The binder covered a broad surface of a 2'-5' RNA ligase family protein from Microbacterium, running from the helices at the target's N-terminus, where aliphatic and charged side chains mingle, to strands and loops rich in aromatic residues. All structures and effects on binding described here came from calculation rather than experiment.

The target sequence was: MSERLERRLLLSVDIKSDIAPSSCARDDRRKGEEMKRSAIIVELAHVGALSDLRDLHAQDARLGVPPHITVLFPFVDLEADGLTPSLRSRLARAISGVTPFEYRLTDTRWFGDTVLWLAPDDPEPFRRLTRAVLAEFPGCRPYDGAHDGLMPHATVGDSGSLAALRRAEEQILPALPLCGMVAHAALIVEADPGTWRRAERFALGRADNLNG

The starting design, a three-helix minibinder of 94 residues, was: MSEEEKKLEEEIDEMFDILLKAFQMAKKILKKYPGLFGVDLMFETLRKILRELLAAKTLEEALKVLEKHMPMIRENYEKLKEMLESIEREEAEQ

Here is the predicted structure of the unmutated complex.
């Protein structure tokens, strides 16, 4: 790379905070040997109206991400074989420490005029799940711990015109509240060519683990 | 420097400007609204491209990295620009 381009890059970004992998992710991988990115999500159970609208309006739905609320992204980078036994055990322990909970998505909300999303009436159980994972994986805190103010949300759409998204809002409003149970969290992993797939599900607290 | 090399650098500079602007806009949005999966995905994708670009050994390798990803970079740039502008409009009204 020319010295000029390298200099522009180094002046424009902080290599340690912006470019280097997080302490959670593996570093120094070469192109072609890259690890796969991952995220932890709560999959929302068969909510047909939301799924249909996401297929039309959500960029991540086009990449294979199902209707969801994000628990943590980025999570650790993975080899093609998925989680190591040690990493799986740690993640299972973190998630099983949270009691299953019901959710109600009761309102449409917007980020600016470009992202339409659904808000739970009580965000705290989702935040508790995020905190449980972060307690076991503290290196997965990008943006100087900005996850402390996480706003749990289920994206309906983030692409297309404002008029199209307003029509999507009109279509989803009669279906609210969308209700369900969170009994599992899913690990999703980037696949080739940049689509996403579910790699594994992890159960929240079990019936015979009432104290955990 | 050769005329061909100068033209190559100009092409790289144009694409790199768009990439860098998209990256900085995603970063700014995420500082305000952490946990936006769509923006997090855009940010992590742009980071990966920046790492690939840093690893390129020649100008021609750098150009190949940028050309490979430019359609996605432009799409992310336009989306992030719209999002950031709308967020900034809301703040000005408060």
């Amino acid at each position: 790379m020319s010295e000029r381009l390298e200099r522009r890059l180094l002046l424009s970004v902080d290599i340690k905070s912006d470019i280097a992998p997080s302490s959670c992710a593996r570093d120094d991988r070469r192109k072609g040997e890259e690890m796969k990115r991952s995220a932890i999500i709560v999959e929302l159970a068969h909510v047909g109206a939301l799924s249909d609208l996401r297929d039309l309006h959500a960029q991540d739905a086009r990449l294979g991400v199902p209707p969801h609320i994000t628990v943590l992204f980025p999570f650790v980078d993975l080899e093609a074989d998925g989680l190591t036994p040690s990493l799986r055990s740690r993640l299972a322990r973190a998630i099983s420490g949270v009691t299953p909970f019901e959710y109600r998505l009761t309102d449409t909300r917007w980020f600016g005029d470009t992202v339409l999303w659904l808000a739970p009436d009580d965000p705290e159980p989702f935040r508790r799940l995020t905190r449980a994972v972060l307690a076991e994986f503290p290196g997965c805190r990008p943006y100087d711990g900005a996850h402390d103010g996480l706003m749990p949300h289920a994206t309906v759409g983030d692409s297309g015109s404002l008029a199209a998204l307003r029509r999507a809002e009109e279509q989803i409003l009669p279906a609210l509240p969308l209700c369900g149970m969170v009994a599992h969290a899913a690990l999703i992993v980037e696949a080739d060519p940049g689509t996403w797939r579910r790699a594994e599900r992890f159960a929240l607290g079990r019936a015979d683990n009432l104290n955990g | 420097m050769s005329e061909e090399e100068k033209k190559l650098e100009e092409e790289i500079d144009e694409m790199f400007d768009i990439l860098l602007k998209a990256f900085q806009m995603a970063k700014k949005i995420l500082k305000k609204y952490p946990g936006l999966f769509g923006v997090d995905l855009m940010f992590e994708t742009l980071r990966k491209i920046l790492r690939e670009l840093l690893a390129a050994k020649t100008l021609e390798e750098a150009l190949k990295v940028l050309e490979k990803h430019m359609p996605m970079i432009r799409e992310n740039y336009e989306k992030l620009k719209e999002m950031l502008e709308s967020i900034e409009r809301e703040e000005a009204e408060q």

Each mutant was compared with its parent, the best design up to that point. Replacements always refer to the binder.

The first mutant, I12->V/L20->V, shortened two helix 1 side chains that rested on target L5 and S12, respectively. Predicted affinity was essentially unchanged. Neither valine kept a steady contact, suggesting that the original contacts contributed little.

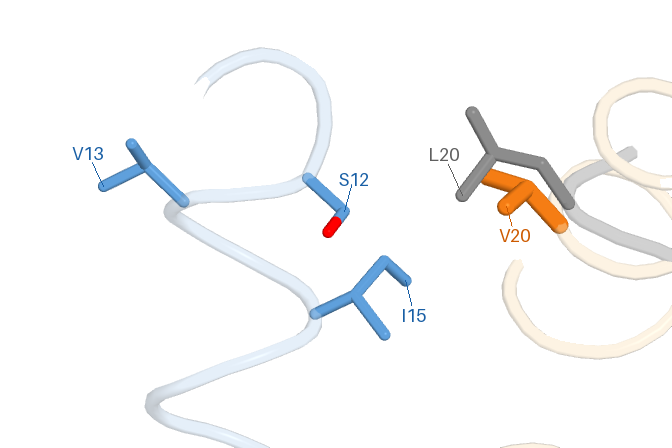
L20->V is shown beside target S12, V13 and I15, with the old side chain gray, the new one orange and target residues blue. Dashes in these pictures mark polar contacts in a single prediction; a bond that most other predictions lack is treated as absent in the text.

In helix 2, R47->Y replaced an arginine that hydrogen-bonded to the target backbone at D18 and A20. There was no clear predicted gain or loss. The tyrosine lay against target K16, and the binder shifted, bringing its K27 and L30 onto target I19, perhaps in compensation.

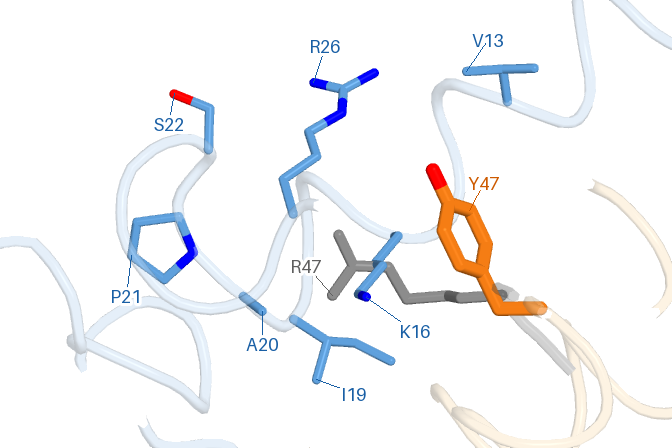
R47->Y is shown with target K16, I19, A20 and P21.

R47->E/L50->I reversed the charge of the same arginine and altered a leucine that touched target I19. Predicted affinity held steady. Binder E47 leaned on target I19, which the isoleucine only grazed. The arginine's hydrogen bonds again appeared dispensable.

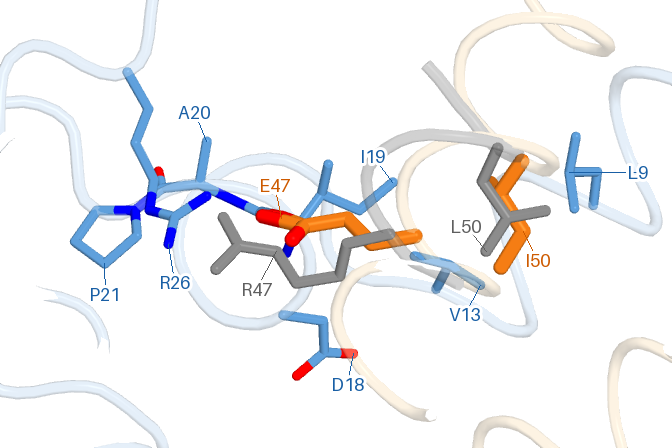
R47->E/L50->I is shown with target V13, D18, I19 and A20.

L54->V trimmed a helix 2 residue in contact with target M1 and L9, and was predicted to be neutral. The valine scarcely reached them, while binder L20 and F23 moved onto target I15, so this nonpolar patch seemed able to repack.

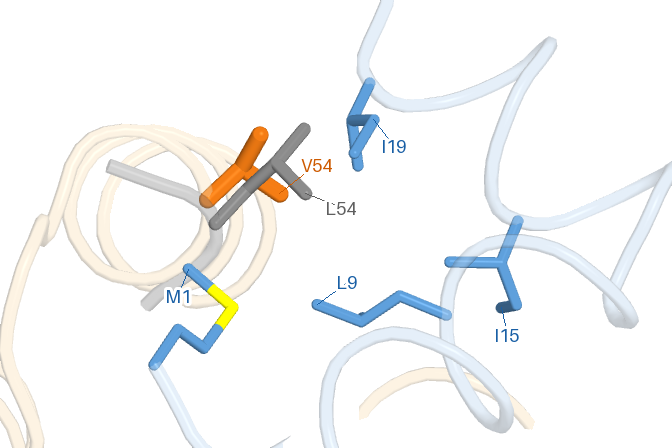
L54->V is shown near target M1, L9, I15 and I19.

In helix 3, M83->Q put an amide in place of a methionine lying against target T114. The prediction hardly moved. Glutamine, which has a similar reach, preserved the contact.

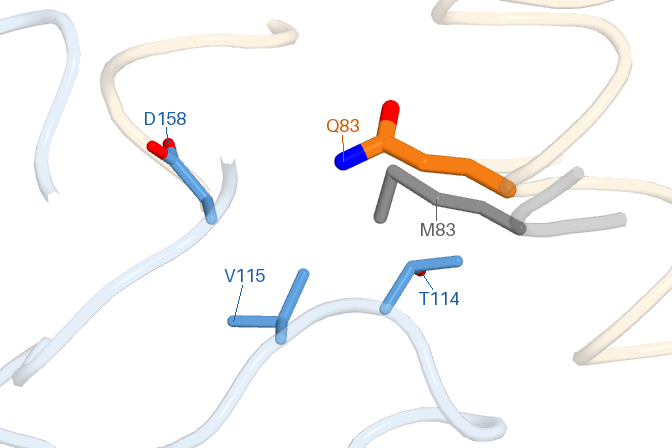
M83->Q is shown with target T114, V115 and D158.

D13->Q/E44->W/E52->Y removed three acids: the first formed salt bridges with target R4 and R8, the second touched target R37, and the third had no steady partner. Predicted affinity stayed level. The glutamine hydrogen-bonded to target R8, the tryptophan covered target F73 and P74, and the tyrosine brushed target G32. New packing may have balanced the lost salt bridges.

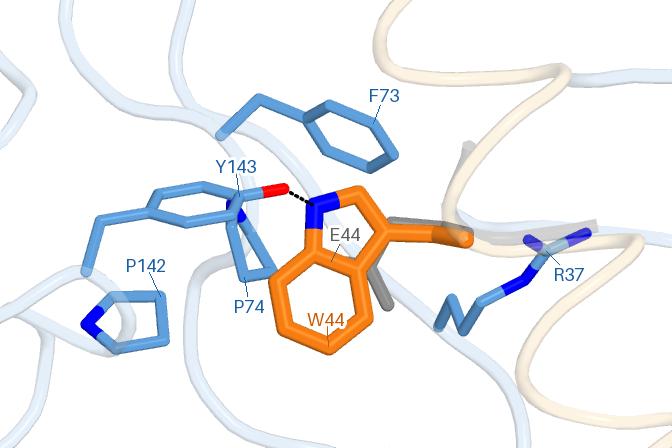
E44->W is shown with target R37, F73, P74 and Y143.

D13->E/F23->Y/K48->R lengthened the same aspartate, added a hydroxyl to a ring touching target V13 and D18, and replaced a lysine with no stable contact. The combination was expected neither to help nor to hurt. Binder E13 kept only the bridge to target R4, and the tyrosine hydrogen-bonded to target D18. The arginine paired with target E190 but approached target R37, possibly trading attraction against repulsion.

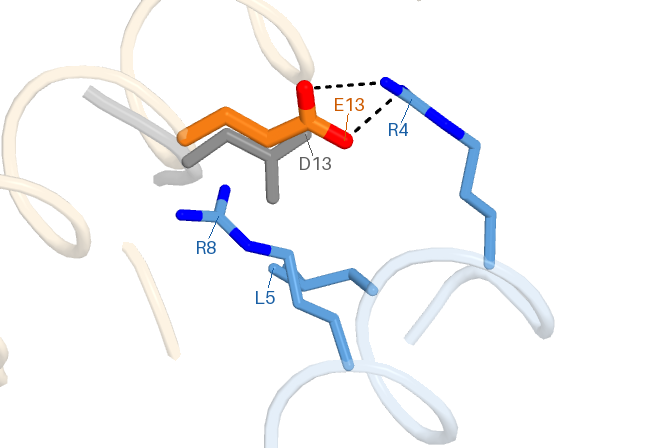
D13->E is shown beside target R4, L5 and R8.

G38->R/E82->L/S86->H changed two residues that grazed target D158 and T114, respectively, and a serine that touched target G112 and bonded to the backbone of target D113. Predicted affinity fell sharply. The binder could not be placed reliably, so no contacts explain the loss. Crowding by arginine or histidine was plausible, but no single replacement could be blamed.

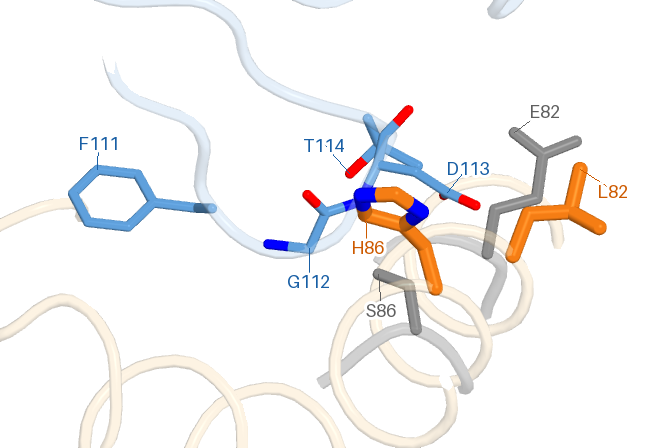
S86->H and E82->L are laid onto the parent's pose beside target F111, G112, D113 and T114.

D40->L exchanged a helix 2 acid lying against target F73 for a hydrophobic residue. Predicted affinity remained about the same. The leucine reached both F73 and Y143 of the target, but this seemingly better chemical match evidently added little.

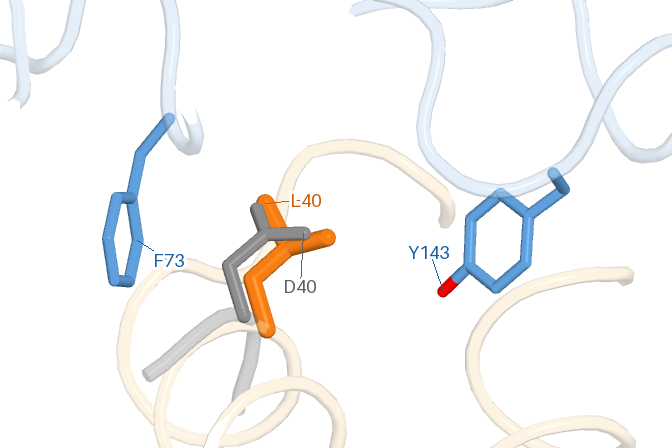
D40->L is shown with target F73 and Y143.

L36->M/K79->S altered a loop leucine touching target F111 and H153, and a helix 3 lysine without a regular partner. No appreciable change was predicted. Methionine retained target F111 and traded H153 for V115, probably an equivalent nonpolar fit, while the serine only skimmed target Q59.

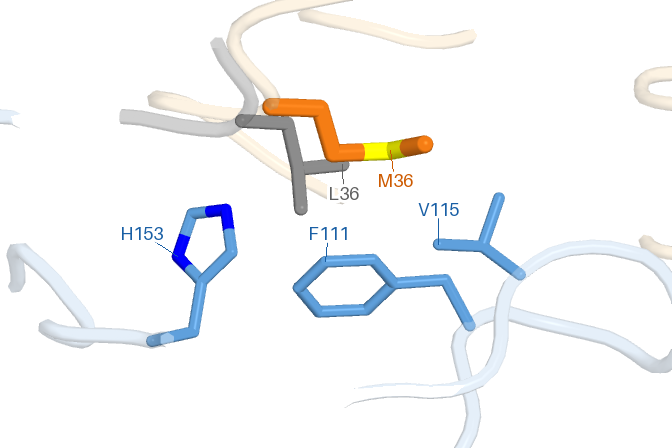
L36->M is shown with target F111, V115 and H153.

D13->W/L36->T/L50->F replaced the aspartate bridging target R4 and R8, the leucine on target F111 and H153, and the leucine on target I19. Predicted affinity was similar, and the starting design remained the parent. The tryptophan lay on target L5 and R8, the threonine kept target F111, and the phenylalanine spanned target I15 and I19. The added rings may have offset the lost salt bridges, including that of binder D17 with target R8.

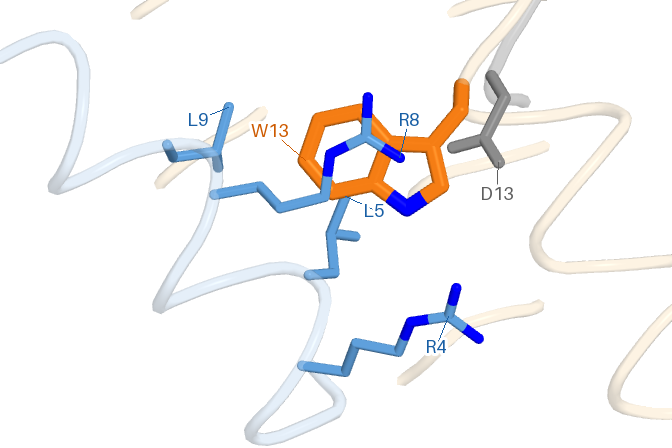
D13->W is shown with target R4, L5, R8 and L9.

F16->M/S86->A replaced a helix 1 ring seated on target L5, R8 and L9, together with the serine beside target G112 and D113. Predicted affinity increased, and this mutant became the parent. Methionine kept the ring's partners, while binder E9 and L20 gained contacts with target L5 and L9, respectively. Alanine lost the serine's hydrogen bond, and binder R89 lost its bridge to target D113. A flexible methionine may have let helix 1 settle more closely, although the two replacements were not tested separately.

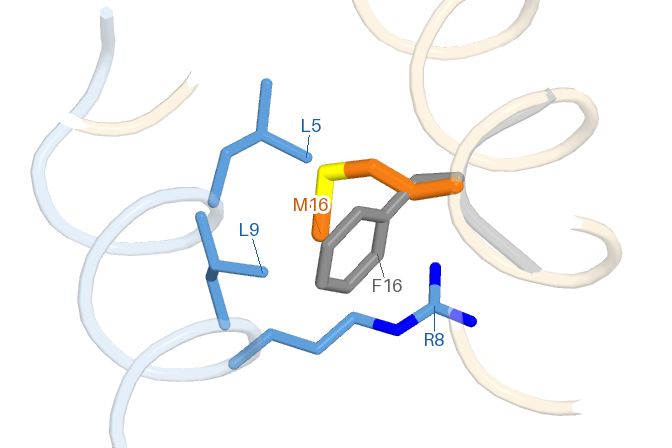
F16->M is shown with target L5, R8 and L9, with the old binder laid onto the new pose.

Near the end of helix 1, L30->Y replaced a leucine that touched target Y143. The result was a predicted gain, and the tyrosine was carried forward. Its ring lay against target P142 and Y143, and it hydrogen-bonded to target H147 and the backbone of target F73. The backbone of binder G35 and L36 also gained bonds to target H153. A larger ring with a polar tip probably fitted these target loops better and helped seat the adjoining binder loop.

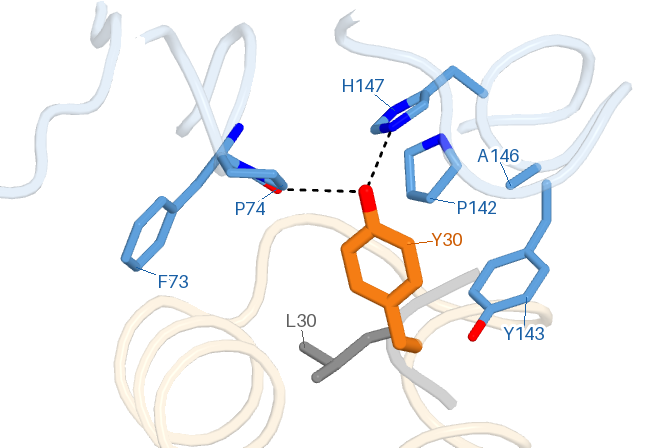
L30->Y is shown with target F73, P142, Y143 and H147.

D13->E was then made alone, at the aspartate paired with target R4 and R8. Predicted affinity neither rose nor fell appreciably. Glutamate kept both salt bridges and lay along target L5 and R8, consistent with a position tolerant of extra length.

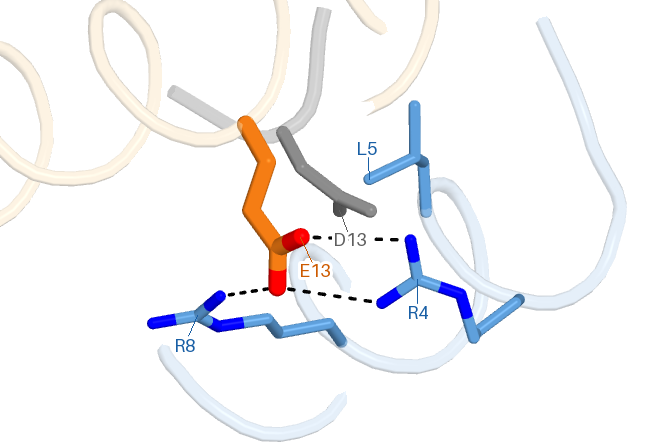
D13->E is shown with target R4, L5 and R8.

Y33->M/K48->R/A86->S changed a loop tyrosine resting on target F111, the unengaged helix 2 lysine, and the alanine that barely reached target G112. Predicted affinity rose, and all three replacements entered the parent. Methionine fitted among target F111, W117 and H153, and arginine paired with target D77 despite lying near target R37. The restored serine hydrogen-bonded to target D113, which regained its bridge to binder R89, although binder Y30 lost its bond to target F73. Both the fit of a flexible chain among rings and the added polar contacts could have contributed, and their shares were not resolved.

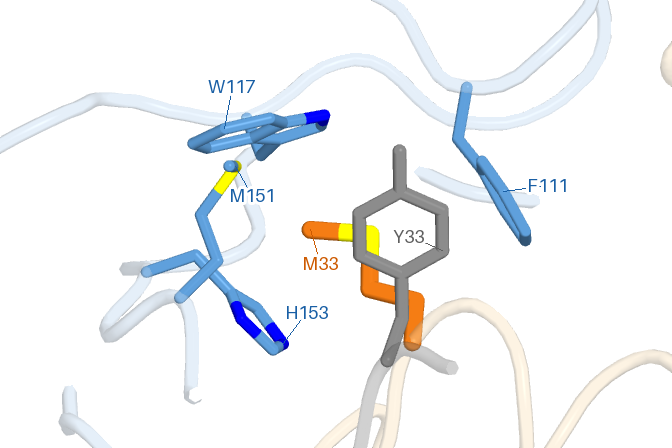
Y33->M is shown with target F111, W117, M151 and H153.

D40->L/L41->K changed neighboring helix 2 residues that both touched target F73, with the leucine also reaching target W196. The pair was expected to hurt binding severely and was not kept. Binder L40 stayed on target F73, but the lysine left both rings and merely grazed target Q59. Since D40->L alone had appeared neutral in an earlier parent, the likelier cause was a charge at position 41, where nonpolar packing had been.

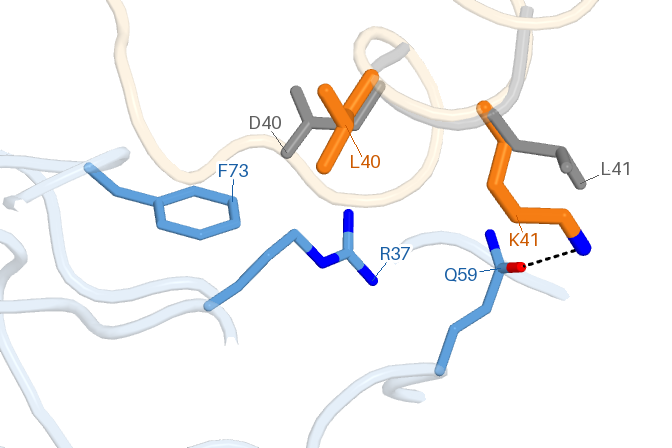
D40->L/L41->K is shown with target R37, Q59 and F73, with the old binder laid onto the new pose.

M33->R replaced the loop methionine lying among target F111, W117 and H153. A large predicted loss followed, and the parent was retained. Of those partners, arginine kept only F111, and binder G35 lost its backbone bond to target T70. The aromatic site probably accommodated a charged group poorly, unsettling the loop.

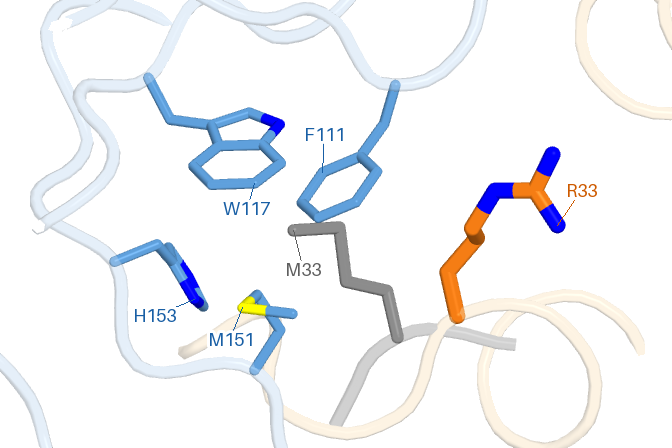
M33->R is shown with target F111, W117, M151 and H153.

The best design overall therefore carried F16->M/L30->Y/Y33->M/K48->R, with position 86 returned to serine. Its predicted affinity was far above that of the starting design, and its interface was modelled with confidence.

Its sequence was: MSEEEKKLEEEIDEMMDILLKAFQMAKKIYKKMPGLFGVDLMFETLRRILRELLAAKTLEEALKVLEKHMPMIRENYEKLKEMLESIEREEAEQ

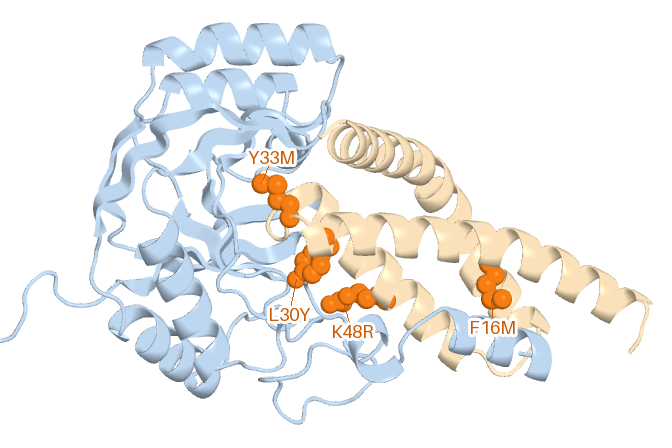
The final complex is shown with the target pale blue, the binder pale orange and side chains that differ from the start as orange spheres.

Taken together, the predictions favored uncharged, well-fitting side chains at several sites on the target's aromatic surface. These were tyrosine at binder position 30 against target P142 and Y143, methionine at 33 among target F111, W117 and H153, and leucine at 41 against target F73 and W196. Binder F37 shared the last site but was never varied. The favored combinations also placed methionine at binder position 16 against the target's N-terminal helix, arginine at 48 near target D77, and a small residue at 86, where serine could bond to target D113.

Binder positions 12, 13, 20, 47, 50 and 54, which faced the target's N-terminal region, accepted the replacements tried with little predicted effect, so added or lost contacts alone were a poor guide. The predictions argued against a positive charge at binder position 33 and probably at 41, and against the combination G38->R/E82->L/S86->H.